Student: The target is a DUF3848 domain-containing protein from Lachnospiraceae.

Target sequence: MEEKIQSLYQKLRDISALYLIYRMQNNVEQVKKIIPEIQEFVLWFLDENRFGVEEELYQGMCQNIIVILDDILQAMEQEDIVLLHDAVAYGLMEYLQLFVEEEQEEGTDDNL

Starting antibody Fv: VH: QVQLQESGPGLVAPSQSLSITCTVSGFSLTDYNVNWVRQPPGKGLEWLGMIRDGGSAAYNSALKSRLSISKDNSKSQVFLKMNSLHTDDTARYYCARDEKAFMAYWGQGTTLTVSS VL: DIVLTQSPASLSASVGETVTITCRASGNIFMALAWYQQKQGKSPQLLVYSASILDDGVPSRFSGSGSGTQYSLKINSLQPEDFGSYYCQHYFNLPLTFGGGTKLEIK

Co-folded model of the target and the binder:
């Protein structure tokens, strides 16, 4: 599962960068291709409190992920590229990032 | 080739325990979850539970007190145990590989009859 | 637990007809829905996942649609090999649950 989350995060980051930096307007088309992976992550997240946090905090995170998923689906149905970008970049990717290992090139590469 | 095959006792008396083995090939149990599904004669499909790639299990809430799902990764085997059998537990029992919580690869199933 | 209600429970149709089977969820499943075909004496076979995506090798006369709590499977130009039972299954959250099934018989 950890490798699947890493892969999904990278795909969404690339889609977000193409939209935001390169001004491409095909994010709806691109996200449609990976909906099964998004659904798999949501099922996995809702299944178990994997952070060891208080149950109330975990339930709040679950509620937020459900809203994010609903926004993604609504944006794709209405072809709303702005809503989709916001739901992906400022919603789903922030939750995925909690399970993604960061490259150390930025954090501890001061020995260069 | 992804394959799953169930094997079980066939006939069991009420109040006894069921043990069914799912032997898999063509994939690793460390990479995929495996689901258990049953089907009473002439009736629909019922999800029993799953064993996750990490080794934890989830169960149908109605059967949770009687079910145990485990696996042996090195033997490519998944085990379904059910205690306190009733005649209502008569069904065909399937194991199926979890794709992304839907199931593209199913075993042929094994029939369990619970009768005195 | 999310309950899936299929309708109709049984259906008779002629070869060449178009049929639609419905699946209603007791709560929003956010298009996390699969459809299976089961021919008599055989294991279930996946037809559709994510409400509308056909599994590889499934004939294009099958199509899935829906959102929220309402979903359907459509079979255009019914063929003799299409008779059997059809089940929906959700996977938005645990437990996974199946619909009660729809038996499709050739008239």
């Amino acid at each position: 599962m950890e490798e699947k989350i890493q892969s999904l995060y990278q795909k969404l980051r690339d889609i977000s960068a193409l939209y935001l930096i390169y001004r491409m307007q095909n994010n709806v088309e691109q996200v449609k291709k990976i909906i099964p992976e998004i659904q798999e992550f949501v099922l996995w997240f809702l299944d178990e409190n994997r952070f060891g946090v208080e149950e109330e905090l975990y339930q709040g995170m679950c509620q937020n992920i459900i809203v994010i998923l609903d926004d993604i689906l609504q944006a794709m149905e209405q072809e709303d590229i702005v809503l989709l970008h916001d739901a992906v970049a400022y919603g789903l990717m922030e939750y995925l990032q909690l399970f993604v290992e960061e490259e150390q090139e930025e954090g501890t590469d001061d020995n260069l | 080739q992804v394959q799953l095959q169930e094997s079980g006792p066939g006939l069991v008396a009420p109040s006894q325990s069921l043990s069914i083995t799912c032997t898999v090939s063509g994939f690793s149990l460390t990479d995929y979850n495996v689901n258990w599904v049953r089907q009473p004669p002439g009736k629909g499909l019922e999800w029993l539970g799953m064993i996750r790639d990490g080794g934890s299990a989830a169960y149908n809430s109605a059967l949770k007190s009687r079910l145990s799902i485990s696996k042996d990764n090195s033997k490519s085997q998944v085990f379904l145990k059910m205690n306190s059998l009733h005649t209502d537990d008569t069904a065909r029992y399937y194991c199926a590989r979890d794709e992304k919580a839907f199931m593209a690869y199913w075993g042929q199933g094994t029939t369990l009859t619970v009768s005195s | 637990d999310i309950v899936l209600t299929q309708s109709p429970a049984s259906l008779s149709a002629s070869v060449g007809e178009t049929v639609t089977i419905t699946c209603r969820a007791s709560g929003n499943i956010f298009m996390a829905l699969a459809w299976y075909q089961q021919k008599q004496g055989k294991s279930p076979q996946l037809l559709v996942y994510s409400a509308s995506i056909l599994d590889d090798g499934v004939p294009s006369r099958f199509s899935g649609s829906g959102s929220g709590t309402q979903y359907s499977l459509k079979i255009n130009s019914l063929q003799p090999e299409d008779f059997g039972s059809y089940y929906c299954q959700h996977y938005f959250n645990l437990p996974l649950t199946f619909g009660g099934g729809t038996k499709l018989e050739i008239k």

Tutor: All structures and binding effects discussed here are inferred by computation, not observed.

Student: The binder's heavy (HC) and light (LC) chains are each numbered sequentially, and residues with neither label are the target's. LC Phe30 lies against Ile66, Leu69, Asp70 and Leu73, and its backbone hydrogen-bonds to Gln39. Is histidine in place of LC Phe30 worth pursuing?

Tutor: No, it is predicted to bind worse. Histidine keeps the backbone bond and adds a hydrogen bond to Asp70, but packs only against Leu69. This largely hydrophobic helix face probably prefers the larger, less polar ring.

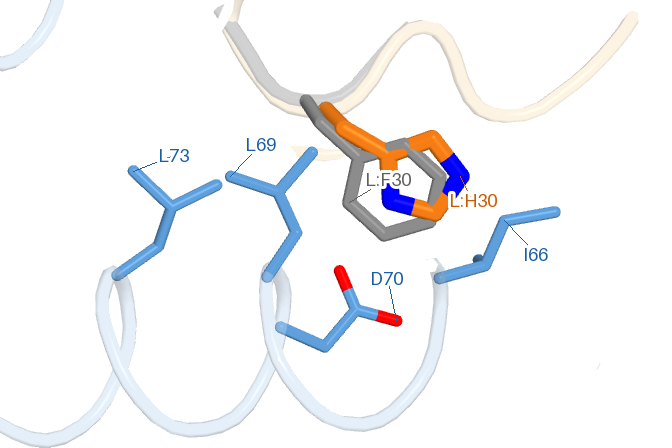
Histidine in place of LC Phe30, with the old side chain gray, the new one orange, and target Ile66, Leu69, Asp70 and Leu73 blue. The close-ups each come from a single predicted structure, whose polar contacts are dashed; only those that persist from model to model count as bonds in the text.

Student: LC Ser50 hydrogen-bonds to Gln39. Suppose someone puts asparagine in its place. Is that an upgrade?

Tutor: No, a large predicted downgrade. Asparagine also bonds to Gln39, so the contacts don't explain the loss. Its extra bulk may fit poorly.

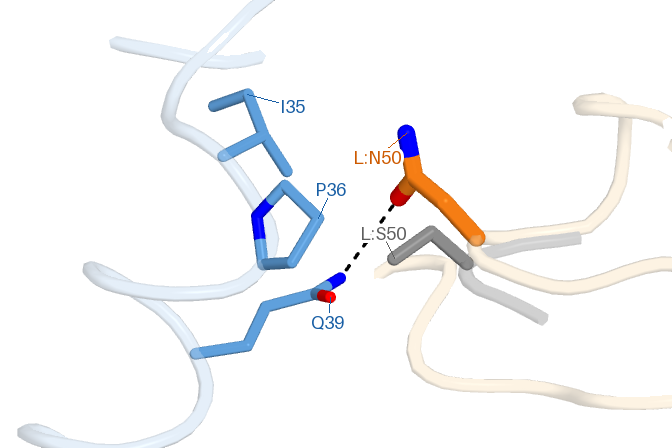
Asparagine in place of LC Ser50, with target Ile35, Pro36 and Gln39.

Student: HC Asp53 grazes Met1, HC Ala101 grazes Leu43, and LC Leu94 rests on Leu43 and Asp47. If we put glutamate, lysine and methionine in their respective places, do we lose affinity?

Tutor: Yes, predicted affinity falls. Lysine forms a salt bridge with Asp47, and HC Arg52 gains one with Glu48, but glutamate only brushes Arg50 and methionine only brushes Asp47. HC Lys100 and LC Tyr91 also lose packing. Those losses may outweigh the new bridges, though no single edit can be blamed.

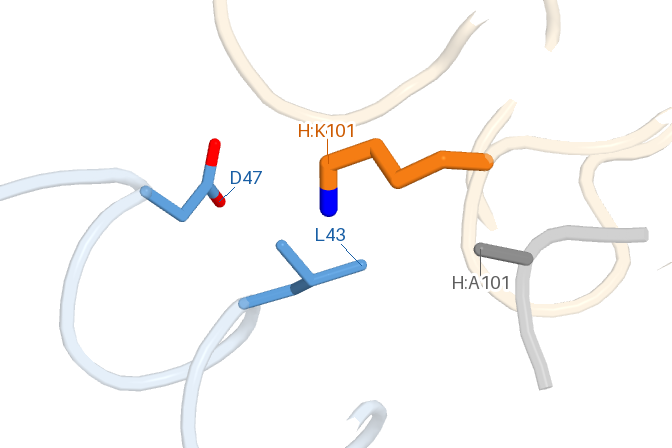
Lysine in place of HC Ala101, with target Leu43 and Asp47.

Student: LC Phe92 contacts Leu46, Ile66 and Leu69, while LC Asn93 skims Leu43 and Leu46. With valine in place of each, and methionine in place of LC Leu94, should we expect to keep, gain or lose binding?

Tutor: We are likely to lose binding. Contacts at LC positions 93 and 94 are preserved, but LC Val92 scarcely reaches Leu43 and Leu46. Losing the ring's hydrophobic reach is a plausible cause, though that edit isn't isolated.

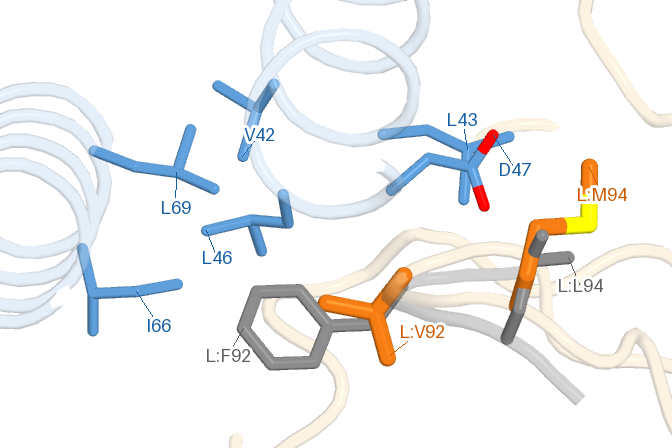
Valine in place of LC Phe92 and methionine in place of LC Leu94, with target Leu43, Leu46, Asp47, Ile66 and Leu69.

Student: LC Ala32 lightly touches Gln39, which LC Tyr91 both packs against and hydrogen-bonds to. Is a design with valine in place of LC Ala32, phenylalanine in place of LC Tyr91 and alanine in place of LC Leu94 worth pursuing?

Tutor: Not for binding, which is predicted to be about the same. Valine settles against Gln39 and Leu43, but phenylalanine loses the Gln39 contacts and alanine lets go of Leu43 and Asp47. Gains and losses may cancel. The starting sequence remains the working design.

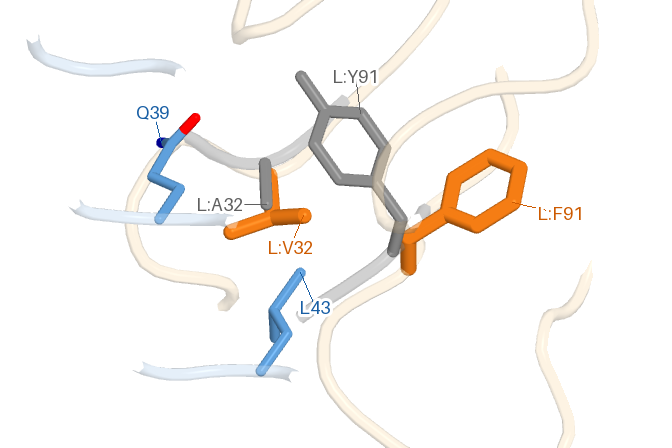
Valine in place of LC Ala32 and phenylalanine in place of LC Tyr91, with target Gln39 and Leu43.

Student: Suppose we use isoleucine in place of LC Phe30, asparagine in place of LC Ser50 and tyrosine in place of LC Leu94. The originals touch the Leu69 patch, Gln39, Leu43 and Asp47. Is that an upgrade?

Tutor: No, a steep predicted downgrade, with no reliable bound arrangement to interpret. The asparagine is very unfavorable alone and could account for much of it.

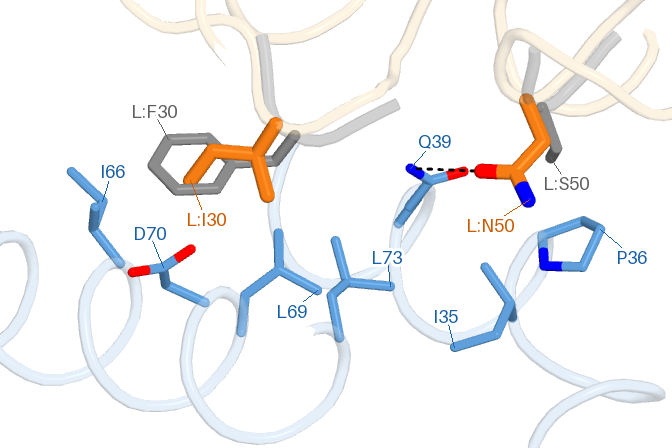
Isoleucine in place of LC Phe30 and asparagine in place of LC Ser50, with target Pro36, Gln39, Leu69 and Leu73.

Student: If we put only glutamate in place of LC Ser50, the partner of Gln39, do we lose affinity?

Tutor: Yes, computed affinity falls sharply, and the binder's placement becomes uncertain. A long, charged side chain is probably hard to accommodate so close to the target helix.

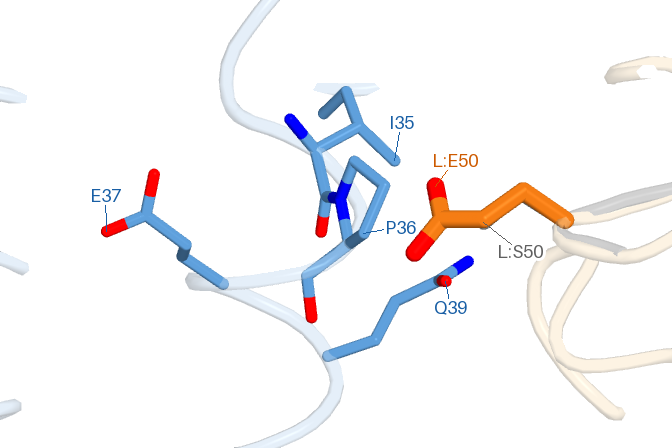
Glutamate in place of LC Ser50, overlaid on the earlier design's pose, with target Pro36, Glu37 and Gln39.

Student: LC Ile53 sits against Pro36. Is phenylalanine in its place expected to keep, gain or lose binding?

Tutor: It is likely to gain binding, and this becomes the working design. Phenylalanine still meets Pro36, and flat aromatic faces often suit proline rings. Shifts elsewhere may contribute too: LC Ser67 gains a hydrogen bond to Glu77 and LC Tyr91 moves its packing from Gln39 to Leu43, although HC Lys100 leaves Pro36 and Glu37.

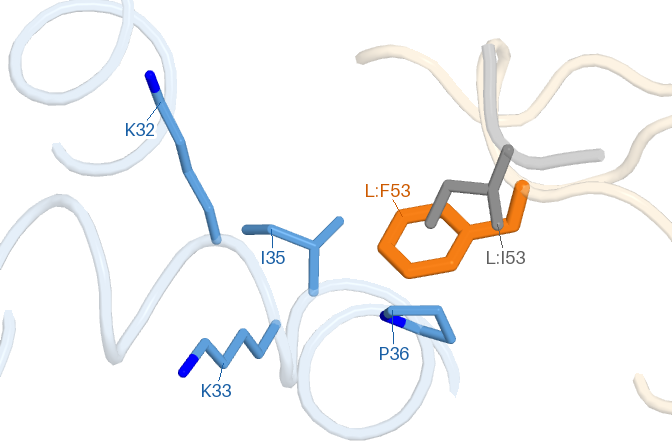
Phenylalanine in place of LC Ile53, with target Lys32, Lys33, Ile35 and Pro36.

Student: At that same Pro36 contact, is glutamine in place of LC Phe53 worth pursuing?

Tutor: No, it is predicted to bind far worse. Glutamine hydrogen-bonds to the backbone of Lys32 but gives up Pro36, and the bond from LC Ser67 to Glu77 disappears. This position seems to need nonpolar surface over the proline.

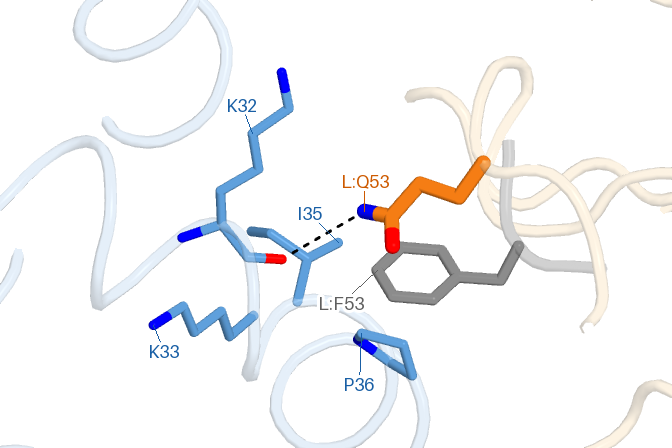
Glutamine in place of LC Phe53, with target Lys32 and Pro36.

Student: LC Met31 leans on Leu73, and its backbone bonds to Gln39. Suppose tyrosine takes its place. Is that an upgrade?

Tutor: No, a large modelled downgrade. Tyrosine retains both interactions, so the contacts offer no clear explanation. A rigid ring may fit less easily than flexible methionine.

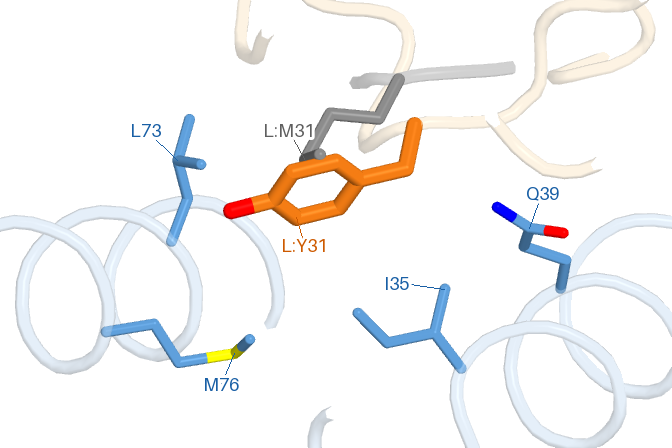
Tyrosine in place of LC Met31, with target Ile35, Gln39, Leu73 and Met76.

Student: In the working design, neither HC Gly54 nor LC Leu94 touches the target consistently. With arginine in place of HC Gly54 and lysine in place of LC Leu94, do we lose affinity?

Tutor: No, we are predicted to gain it, and both edits carry forward. Arginine forms a salt bridge with Glu48 and lies against Arg50 despite their like charges. Lysine pairs with Asp47, and HC Ser56 gains a hydrogen bond to Glu48. Complementing these neighboring acids probably helps, though each edit's share is unknown.

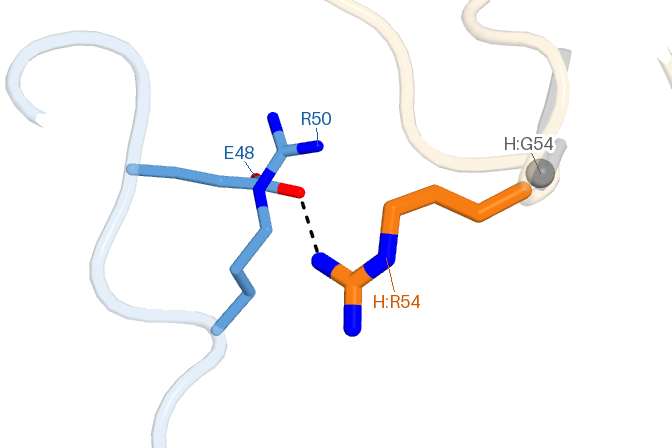
Arginine in place of HC Gly54, with target Glu48 and Arg50.

Student: HC Arg52 now bridges to Asp47 and Glu48, LC Ser50 meets Pro36 and Gln39, and LC Phe53 covers Lys33 and Pro36. With tryptophan, aspartate and histidine in their respective places, should we expect to keep, gain or lose binding?

Tutor: We are likely to lose a great deal. No dependable complex emerges, so the cause is uncertain. The edits remove a positive charge beside two acids, add a negative one beside Gln39 and make the ring over Pro36 more polar, any of which could hurt.

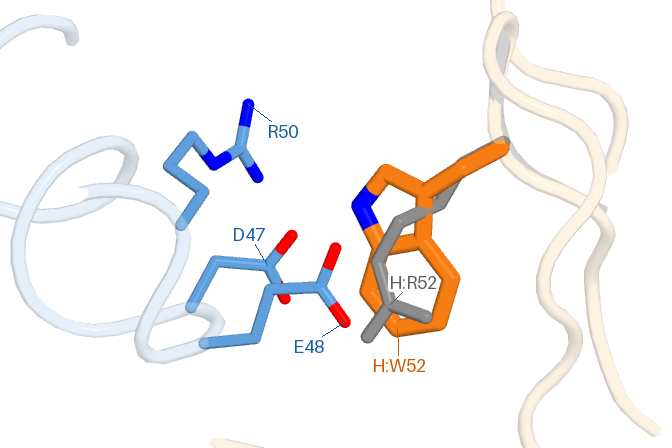
Tryptophan in place of HC Arg52, overlaid on the earlier design's pose, with target Asp47, Glu48 and Arg50.

Student: HC Phe102 makes no lasting target contact, LC Phe30 covers the Leu69 patch, and LC Ala32 just reaches Gln39 and Leu43. Is a design with valine, tyrosine and isoleucine in their respective places worth pursuing?

Tutor: Yes, it is predicted to bind better, and all three edits join the working design. Tyrosine preserves the old ring's contacts, valine stays off the target, and isoleucine packs against Gln39 and Leu43. LC Met31 also reaches Glu77, while HC Lys100 loses a salt bridge to Glu40. Filling the space beside alanine may help, but no edit is isolated, and the earlier design with valine there only breaks even.

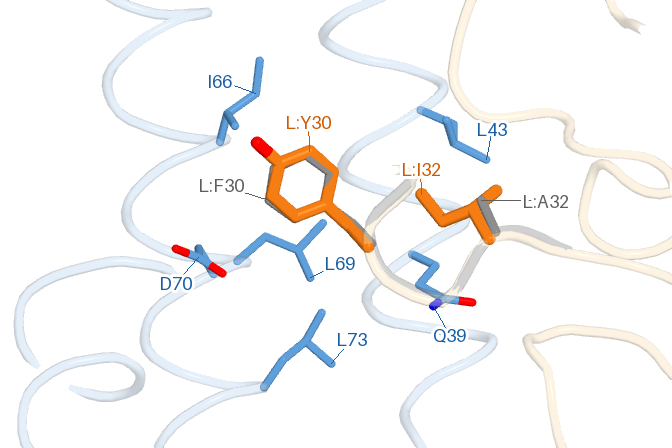
Tyrosine in place of LC Phe30 and isoleucine in place of LC Ala32, with target Gln39, Leu43, Leu69 and Leu73.

Student: Suppose we put tryptophan in place of LC Tyr30, on that patch, and valine in place of LC Tyr91, which rests on Leu43. Is that an upgrade?

Tutor: No, a predicted downgrade. Tryptophan keeps the patch and adds a hydrogen bond to Asp70, but valine hardly reaches Leu43, and LC Met31 and LC Ser67 both lose Glu77. Either the bulkier ring or the shorter valine could be responsible.

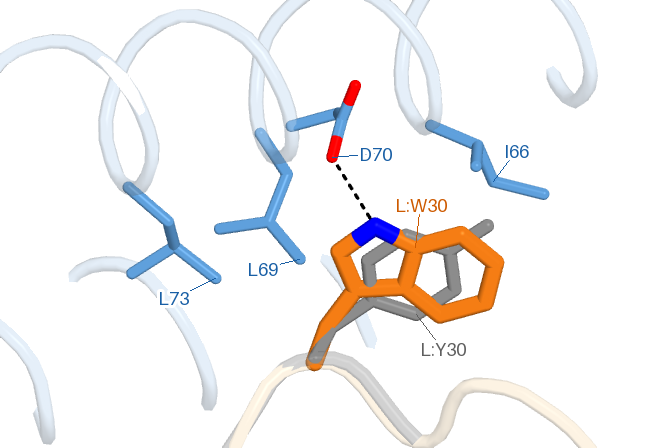
Tryptophan in place of LC Tyr30, with target Ile66, Leu69, Asp70 and Leu73.

Student: If we put isoleucine in place of LC Ser50, which touches Pro36 and bonds to Gln39, do we lose affinity?

Tutor: Yes, modelled affinity falls. Isoleucine contacts Ile35, Pro36 and Gln39, but Gln39 loses its hydrogen bonds to both this position and the LC Met31 backbone. LC Tyr30 also slips off Leu73. The added bulk appears to disturb the neighboring loop's grip.

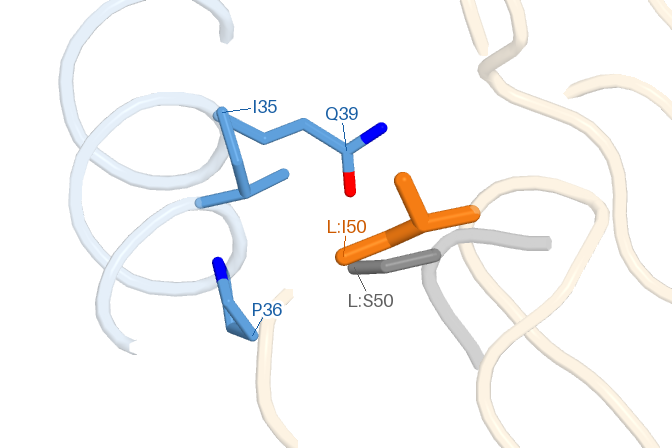
Isoleucine in place of LC Ser50, with target Ile35, Pro36 and Gln39.

Student: HC Arg52 pairs with Asp47 and Glu48, LC Asn28 grazes Asp70, and LC Ser50 bonds to Gln39. With glycine, aspartate and alanine in their respective places, should we expect to keep, gain or lose binding?

Tutor: We are likely to lose binding. Glycine forfeits both salt bridges, aspartate brings a like charge near Asp70, and alanine touches Pro36 without bonding to Gln39. Each could plausibly contribute.

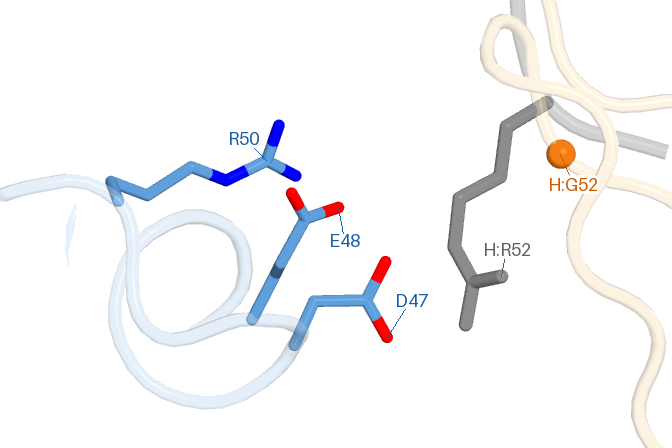
Glycine in place of HC Arg52, with target Asp47, Glu48 and Arg50.

Student: Which design comes out best overall?

Tutor: The working design with HC Arg54, HC Val102, LC Tyr30, LC Ile32, LC Phe53 and LC Lys94. It is predicted to bind far better than the start, with a confidently modelled interface.

Its sequence: VH: QVQLQESGPGLVAPSQSLSITCTVSGFSLTDYNVNWVRQPPGKGLEWLGMIRDRGSAAYNSALKSRLSISKDNSKSQVFLKMNSLHTDDTARYYCARDEKAVMAYWGQGTTLTVSS VL: DIVLTQSPASLSASVGETVTITCRASGNIYMILAWYQQKQGKSPQLLVYSASFLDDGVPSRFSGSGSGTQYSLKINSLQPEDFGSYYCQHYFNKPLTFGGGTKLEIK

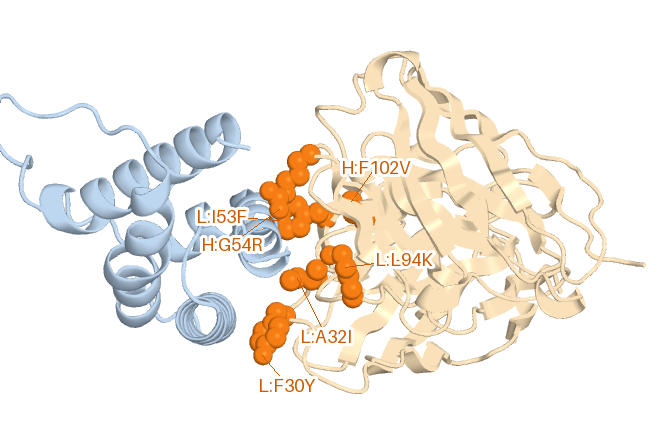
The whole final complex, with the target pale blue, the binder pale orange, and side chains that differ from the start as orange spheres.

Student: What does this target want from a binder?

Tutor: The predictions favor hydrophobic cover for its helices: phenylalanine at LC position 53 over Pro36, and phenylalanine or tyrosine at LC position 30 over Ile66, Leu69 and Leu73. With support only from combined edits, they also favor LC Ile32 and LC Tyr91 against Leu43, LC Phe92 against Ile66, and positive charge facing Asp47 and Glu48 from HC Arg52, HC Arg54 and LC Lys94.

Around Gln39, they favor keeping the backbone hydrogen bonds from LC positions 30 and 31, along with the small hydroxyl side chain of LC Ser50. They disfavor larger or charged replacements for that serine, tyrosine in place of LC Met31, and trading nonpolar packing for a hydrogen bond at LC position 30 or 53.